The target is a pyridoxamine 5'-phosphate oxidase N-terminal domain-containing protein from Lactobacillaceae.

Target sequence: MAKLTPEMKDLMDKGLAFLATADENGNPQVGPKGTMRVYDDEHLIYNEETGRQAWHNIQATGKAAVAFHPTPGLKGFRVEGKAKTYTDGPYMEAAKKFVEGTKLPQPLAAVIINVDRIVTLDAGPDAGKELANDPVKD

Starting nanobody, numbered sequentially: QVQLQESGGGLVQPGGSLRLSCAASGDTLLISLMGWYRQSPGKQRELVATIIIKPGGDHVYSVKGRFTISRENAKNAWYLQMNSLKPEDTGVYYCHALEDDEPESWGQGTQVTVSS

Modelled complex:
């Protein structure tokens, strides 16, 4: 797995992530996931709260991309990787803990996204440059 | 889907101040971003301010230098404080929101007129 840098973690902490998924026929969907965050250097986690098409797509194909491009500063990156949903276990407990003491609903699932590939989305001549690519085999 | 309603617009003299409010109704628990945009006659809608909503604390990402965006944690309300207003700030101000897995939401707008 590729590794998130401290700068990437800071950008994710301060901004809004957009999750891209596709169904088994390749039909894409993109939408925001406000709870998307770093789990560790090699994993992202978000709380599935709606149970809509992104959940279905991940269960069907196990593939996701997460784009993150906060303004100002014109810095951003995209993570691509395998994704899995969890309704129990330590990932689900982490998702529940994340919303303790808030008004956010309890998660329907925790979704873990492997950091398999990282692409910069910084404005400038390096836009689209691959920063890391180290996918986990199964 | 959230519904948004702006208020607090009006006529103000140059150098004056206004505070715009955006009230959100419906299920608001999944709002992750709020923004204020404005549109002057004959011009395109432009971003004025953005705030990202996080469980650990909100982050202001964009704001014009004479303006402040804020959120009242106990209410589903967001504010745009506009100070030192100039005639070029005249326009319709729109509240904007993003929720998980929903289309973006817009208010119907509130008129701000800065006139000598």
């Amino acid at each position: 797995m590729a590794k998130l840098t401290p700068e990437m973690k800071d950008l994710m902490d301060k901004g809004l992530a957009f999750l891209a998924t596709a169904d088994e026929n390749g039909n894409p969907q993109v939408g925001p996931k406000g709870t998307m965050r770093v789990y560790d250097d090699e994993h992202l986690i978000y709380n599935e709260e709606t149970g809509r098409q992104a959940w279905h797509n991940i269960q069907a194909t196990g593939k996701a991309a997460v784009a993150f491009h906060p303004t100002p500063g014109l810095k951003g990156f995209r993570v691509e990787g395998k994704a899995k949903t969890y309704t129990d276990g330590p990932y689900m407990e982490a998702a529940k803990k994340f919303v303790e003491g808030t008004k956010l609903p309890q998660p329907l699932a925790a979704v873990i996204i492997n950091v398999d590939r990282i692409v910069t989305l910084d404005a400038g001549p390096d836009a689209g440059k691959e920063l890391a690519n180290d996918p986990v085999k199964d | 889907q959230v519904q948004l309603q702006e208020s607090g617009g009006g006529l103000v003299q140059p150098g004056g101040s206004l505070r715009l409010s955006c009230a959100a109704s419906g299920d608001t628990l999944l709002i992750s971003l709020m923004g204020w945009y404005r549109q002057s006659p004959g011009k395109q809608r432009e971003l004025v301010a953005t705030i990202i909503i996080k469980p650990g604390g909100d982050h202001v990402y964009s704001v014009k230098g004479r303006f402040t965006i804020s959120r009242e944690n106990a209410k589903n309300a967001w504010y745009l404080q506009m100070n030192s207003l100039k005639p070029e700030d005249t326009g319709v101000y729109y509240c904007h929101a993003l929720e998980d897995d929903e289309p973006e939401s817009w208010g119907q707008g509130t008129q701000v007129t800065v006139s000598s």

All structures and outcomes here were computed, not measured, with each substitution's effect inferred from a prediction of the complex.

The first candidate combined I52M, P55N, D100Y and D101L, and ranked far below the starting nanobody. In the starting CDR2, I52 rested on target G15 and P55 on target F98 and L104. In CDR3, D100 hydrogen-bonded to the backbone of target G34, while D101 formed a salt bridge with target K33 and a hydrogen bond to T50. Leucine can make neither of D101's bonds, but the candidate could not be placed reliably on the target, and no single cause could be identified.

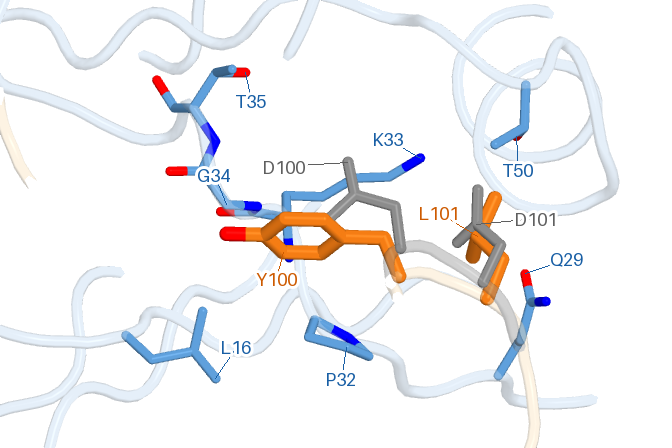
D100Y and D101L, laid onto the earlier design's pose near target K33, G34 and T50, with old side chains gray, new ones orange and target residues blue. Each close-up shows one of several predicted models, with close polar atoms joined by dashes; only those that persist from model to model count as bonds in the text.

L98N with D100Y was predicted to bind much more weakly, with no dependable pose. L98 had only grazed target L16 and F18, greasy neighbors unlikely to suit a polar asparagine. Tyrosine may also have been too bulky for D100's place against target K33.

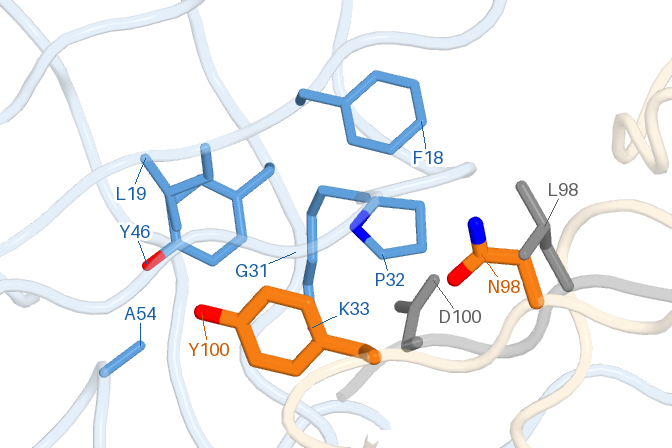
D100Y and L98N near target F18, P32 and K33.

Substituting L29T, S32H, E99F and D101I together also scored far below the start. L29 in CDR1 had packed against target K103 and P105, whereas S32 and E99 had hardly reached the target. The new arrangement was uncertain, though isoleucine could not have kept D101's salt bridge.

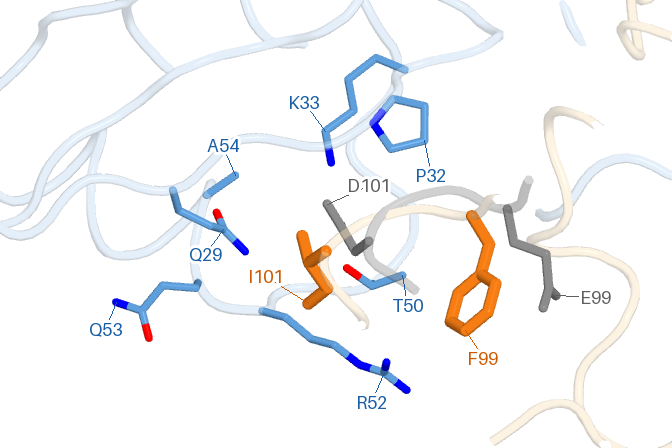
D101I and E99F near target P32, K33 and T50.

S32P with P55F ranked lower, again without a clear placement. Proline at 32 might have strained CDR1 near target L16 and G34, or phenylalanine might have outgrown P55's spot beside target F98 and L104.

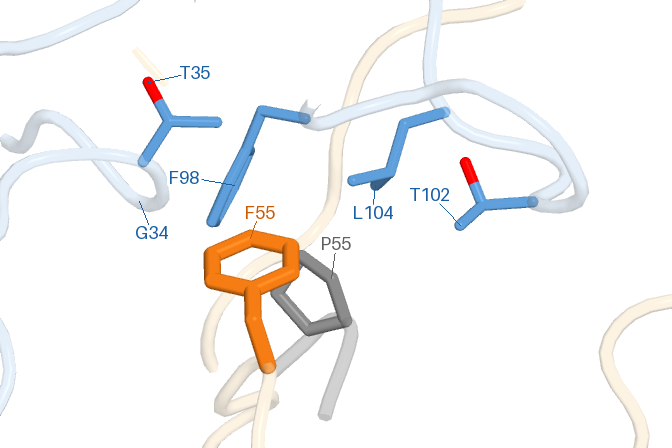
P55F near target F98, T102 and L104.

L33I alone was computed to be strongly unfavorable. L33 had packed on target L16, and its replacement left no trustworthy pose. Isoleucine is equally large and similarly hydrophobic but branches closer to the backbone, so shape probably mattered here.

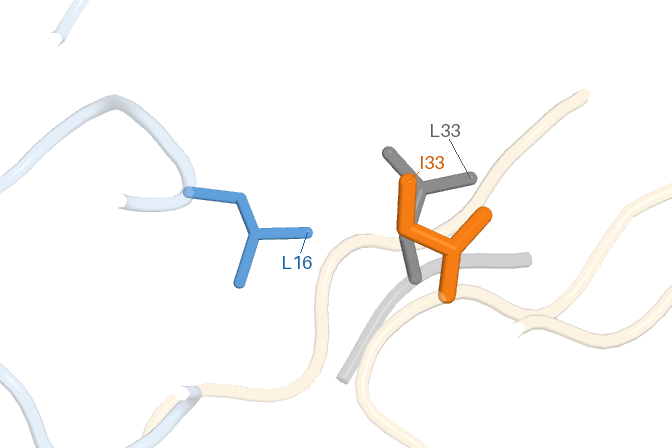
L33I beside target L16.

A candidate carrying L29F, K54Q, D100N and D101N was predicted to bind far worse. K54 had hydrogen-bonded to the backbone of target M12 and G15, which a shorter, neutral glutamine might not manage. The asparagines kept the aspartates' shape but removed their charge, including that paired with target K33. Without a reliable pose, these remained only possible causes.

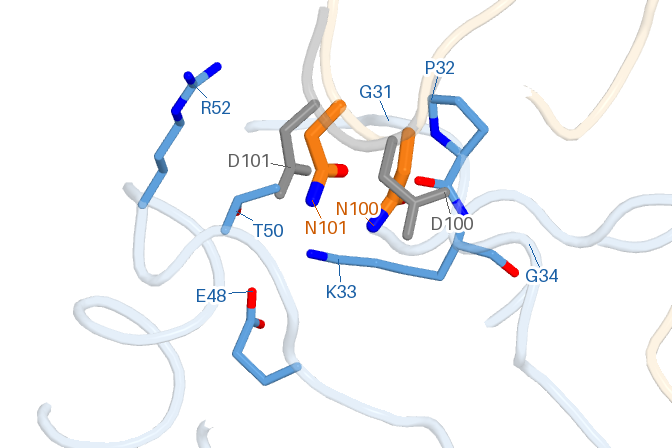
D101N and D100N, laid onto the earlier design's pose near target K33, G34 and T50.

L29I, L33I, K54A and D101A together ranked much lower, and their position on the target was unresolved. The alanines removed the groups that had bonded to target M12, G15, K33 and T50, although L33I had already caused a large drop by itself.

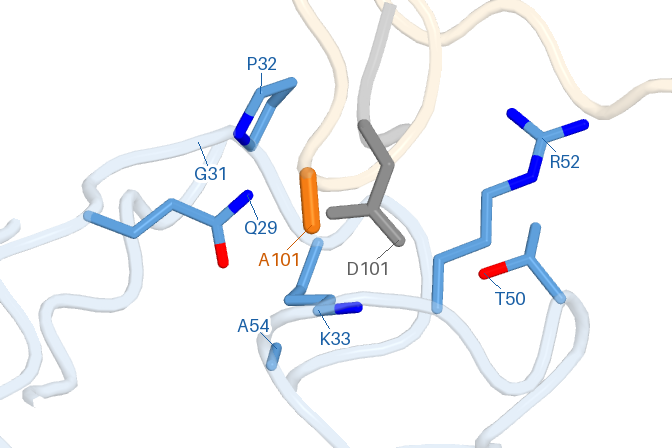
D101A near target K33, T50 and R52.

L29V with L98V scored below the start. Both shortened a leucine, one by target K103 and P105 and the other by target L16 and F18. Reduced reach was plausible, but the pose was too uncertain to show it.

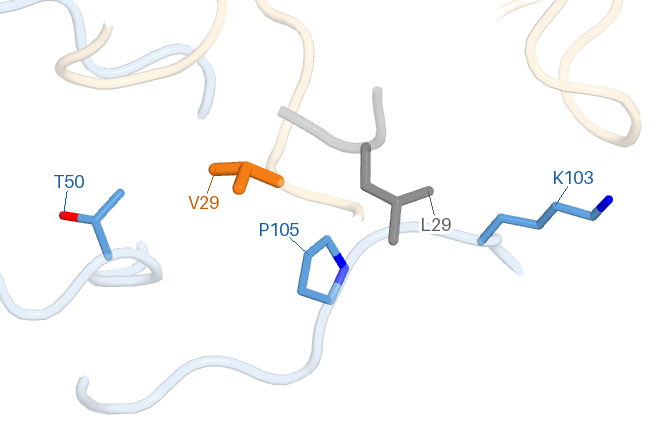
L29V near target K103 and P105.

P55V with E99Q ranked higher and became the current lead. V55 kept proline's contact with target F98 but not L104, and Q99 brushed target P32 just as glutamate had. Elsewhere, the binder's H59 gained packing on target D13 and its Y61 lost contact with target P70. A more flexible CDR2 or one less negative charge in CDR3 may have helped, but the contacts offered no clear explanation.

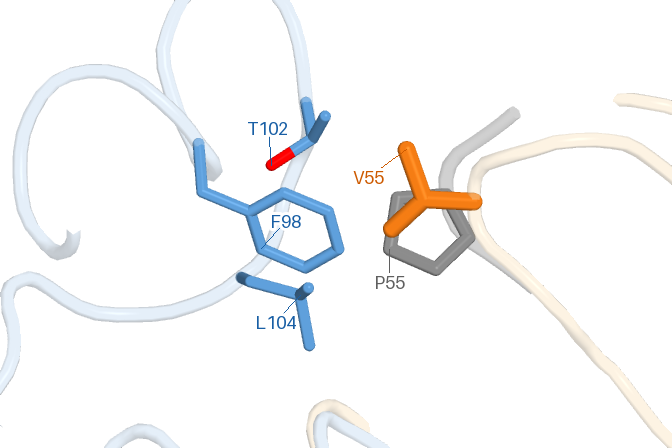
P55V near target F98, T102 and L104.

Adding S32G, L33D, D100Y and E102L was computed to be highly unfavorable relative to the current lead, and no convincing pose emerged. L33D put a charge where leucine had met target L16, while E102L removed the acid that formed a salt bridge with target R52. Either loss could have been costly, as could the other substitutions.

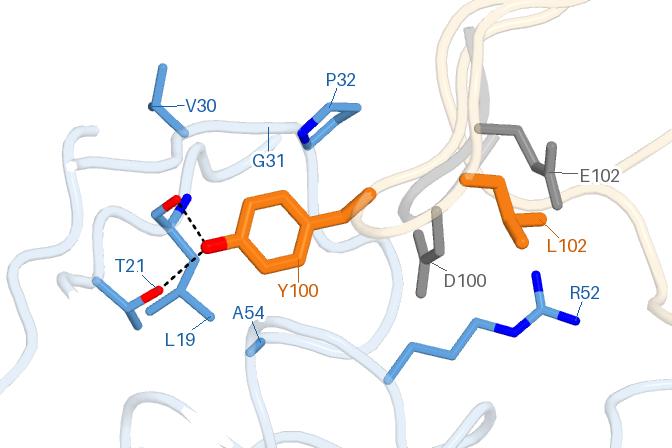
D100Y and E102L near target P32 and R52.

L29S, M34V, L98Y and Q99I together were predicted to bind more tightly, and this candidate became the current lead. Y98 packed on target L16 and F18, which leucine had scarcely reached, suggesting that a larger aromatic ring suited this hydrophobic patch. S29 gave up most of leucine's contact with target K103 and P105, I99 still only skimmed target P32, and position 34 made no lasting contact before or after. The binder's V55 gained packing on target T102 and its N73 a backbone hydrogen bond to target K103, though D100 now lay near the like-charged target E49. Y98 was an appealing explanation, but it was never tested alone.

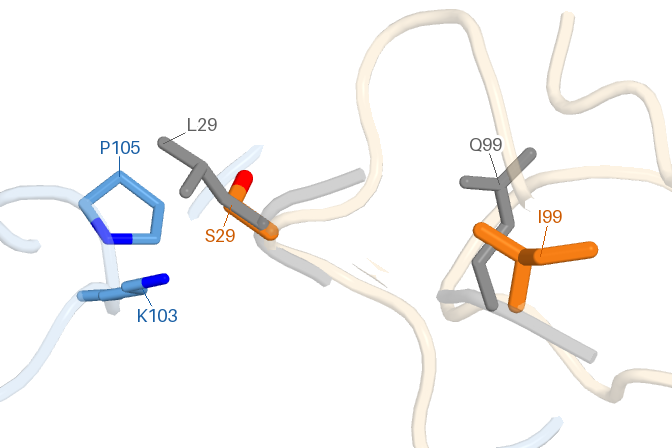
L29S and Q99I, with target K103 and P105.

S29E ranked about level with the current lead and was not kept. Glutamate packed on target P105, which serine had only grazed, but V55 lost its contact with target T102. No salt bridge to the nearby target K103 appeared.

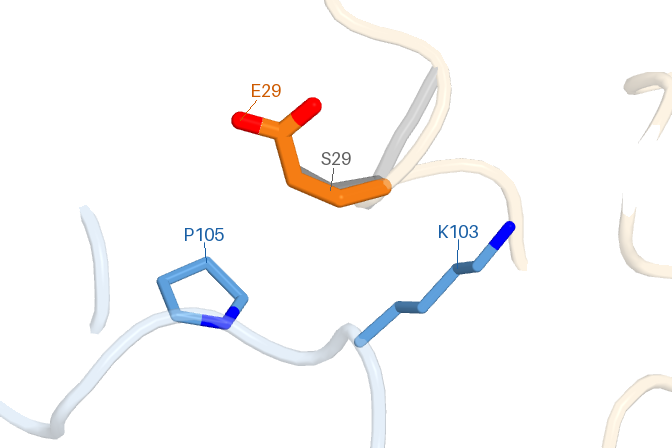
S29E near target K103 and P105.

I52L with D100N was predicted to bind worse. L52 spread across target K14, G15 and L16, where isoleucine had packed on G15. N100 kept the contacts with target K33 and G34 and replaced the like-charge approach to E49 with a hydrogen bond. Both looked helpful locally, and S29 gained packing on target P105, yet V55 lost target T102 and H59 its packing on target D13. A shift in CDR2 may have outweighed the gains.

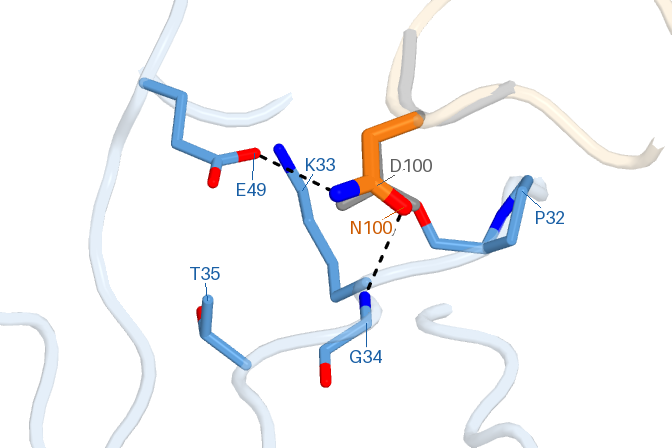
D100N near target K33, G34 and E49.

The combination of S32L, I52E, D100Q and D101N scored far below the current lead and could not be positioned with confidence. It added bulk near target L16, put a charge beside target G15 and neutralized both aspartates next to target K33. As in every candidate that replaced D101, other substitutions obscured that residue's share of the drop.

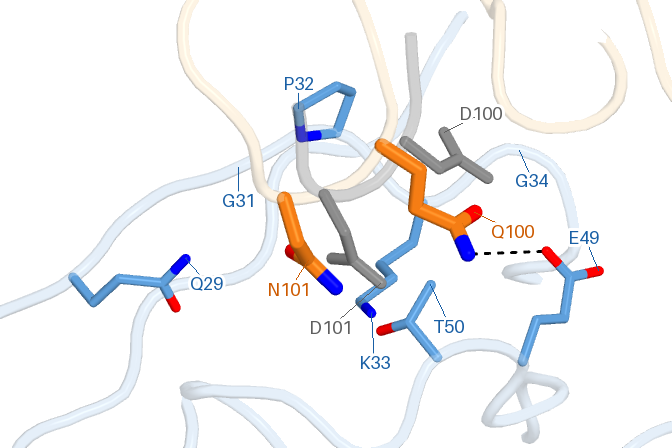
D101N and D100Q near target K33, E49 and T50.

S32I on its own ranked much lower. Isoleucine packed on target L16, P32 and G34, all of which serine had touched only lightly. However, Y98 lost its packing on target L16, V55 on T102 and H59 on D13. The larger side chain apparently wedged into a tight space at its neighbors' expense.

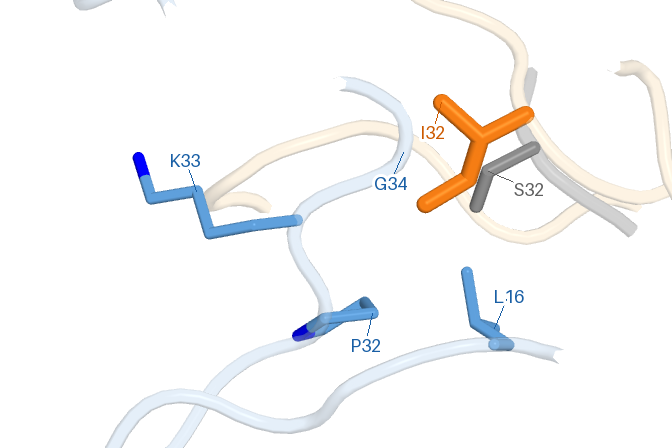
S32I against target L16, P32 and G34.

I52V was computed to be favorable and became the current lead. Where isoleucine had rested on target G15, valine packed on target L16. Leucine had reached L16 too, in a lower-ranked candidate, so valine's smaller size may have mattered more than the contact itself.

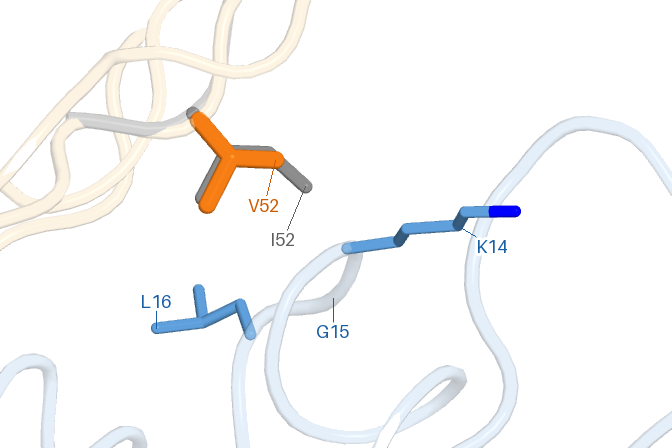
I52V near target K14, G15 and L16.

This was the best design overall, carrying L29S, M34V, I52V, P55V, L98Y and E99I (by way of Q99). It ranked far above the start and had a confidently predicted interface.

Final sequence: QVQLQESGGGLVQPGGSLRLSCAASGDTSLISLVGWYRQSPGKQRELVATIVIKVGGDHVYSVKGRFTISRENAKNAWYLQMNSLKPEDTGVYYCHAYIDDEPESWGQGTQVTVSS

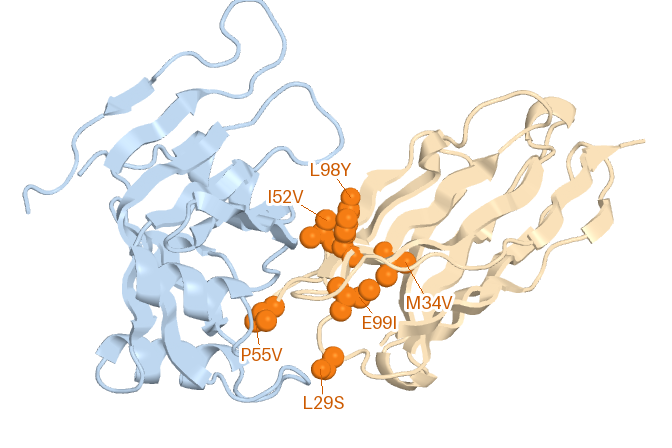
The final complex, with the target pale blue, the binder pale orange and side chains that differ from the start as orange spheres.

Against this target, the predictions favor a close fit around its L16, with a small serine at binder position 32, leucine at 33, valine at 52 and a tyrosine at 98 that also reaches target F18. A compact valine at 55 suits target F98 and T102. The binder's L30 covers target E49 and P105, and its H59 and Y61 rest on target K14 and on T71 and P72, respectively. Position 29 accommodates polar residues.

The favored designs also keep the polar contacts: K54 to the backbone of target M12 and G15, D100 to G34, D101 to K33 and T50, and E102 to R52. Every candidate that replaced one of these binder residues ranked lower, although none did so in isolation. The clearest changes to avoid are isoleucine at 32 or 33, and extra packing that comes at the cost of neighboring contacts.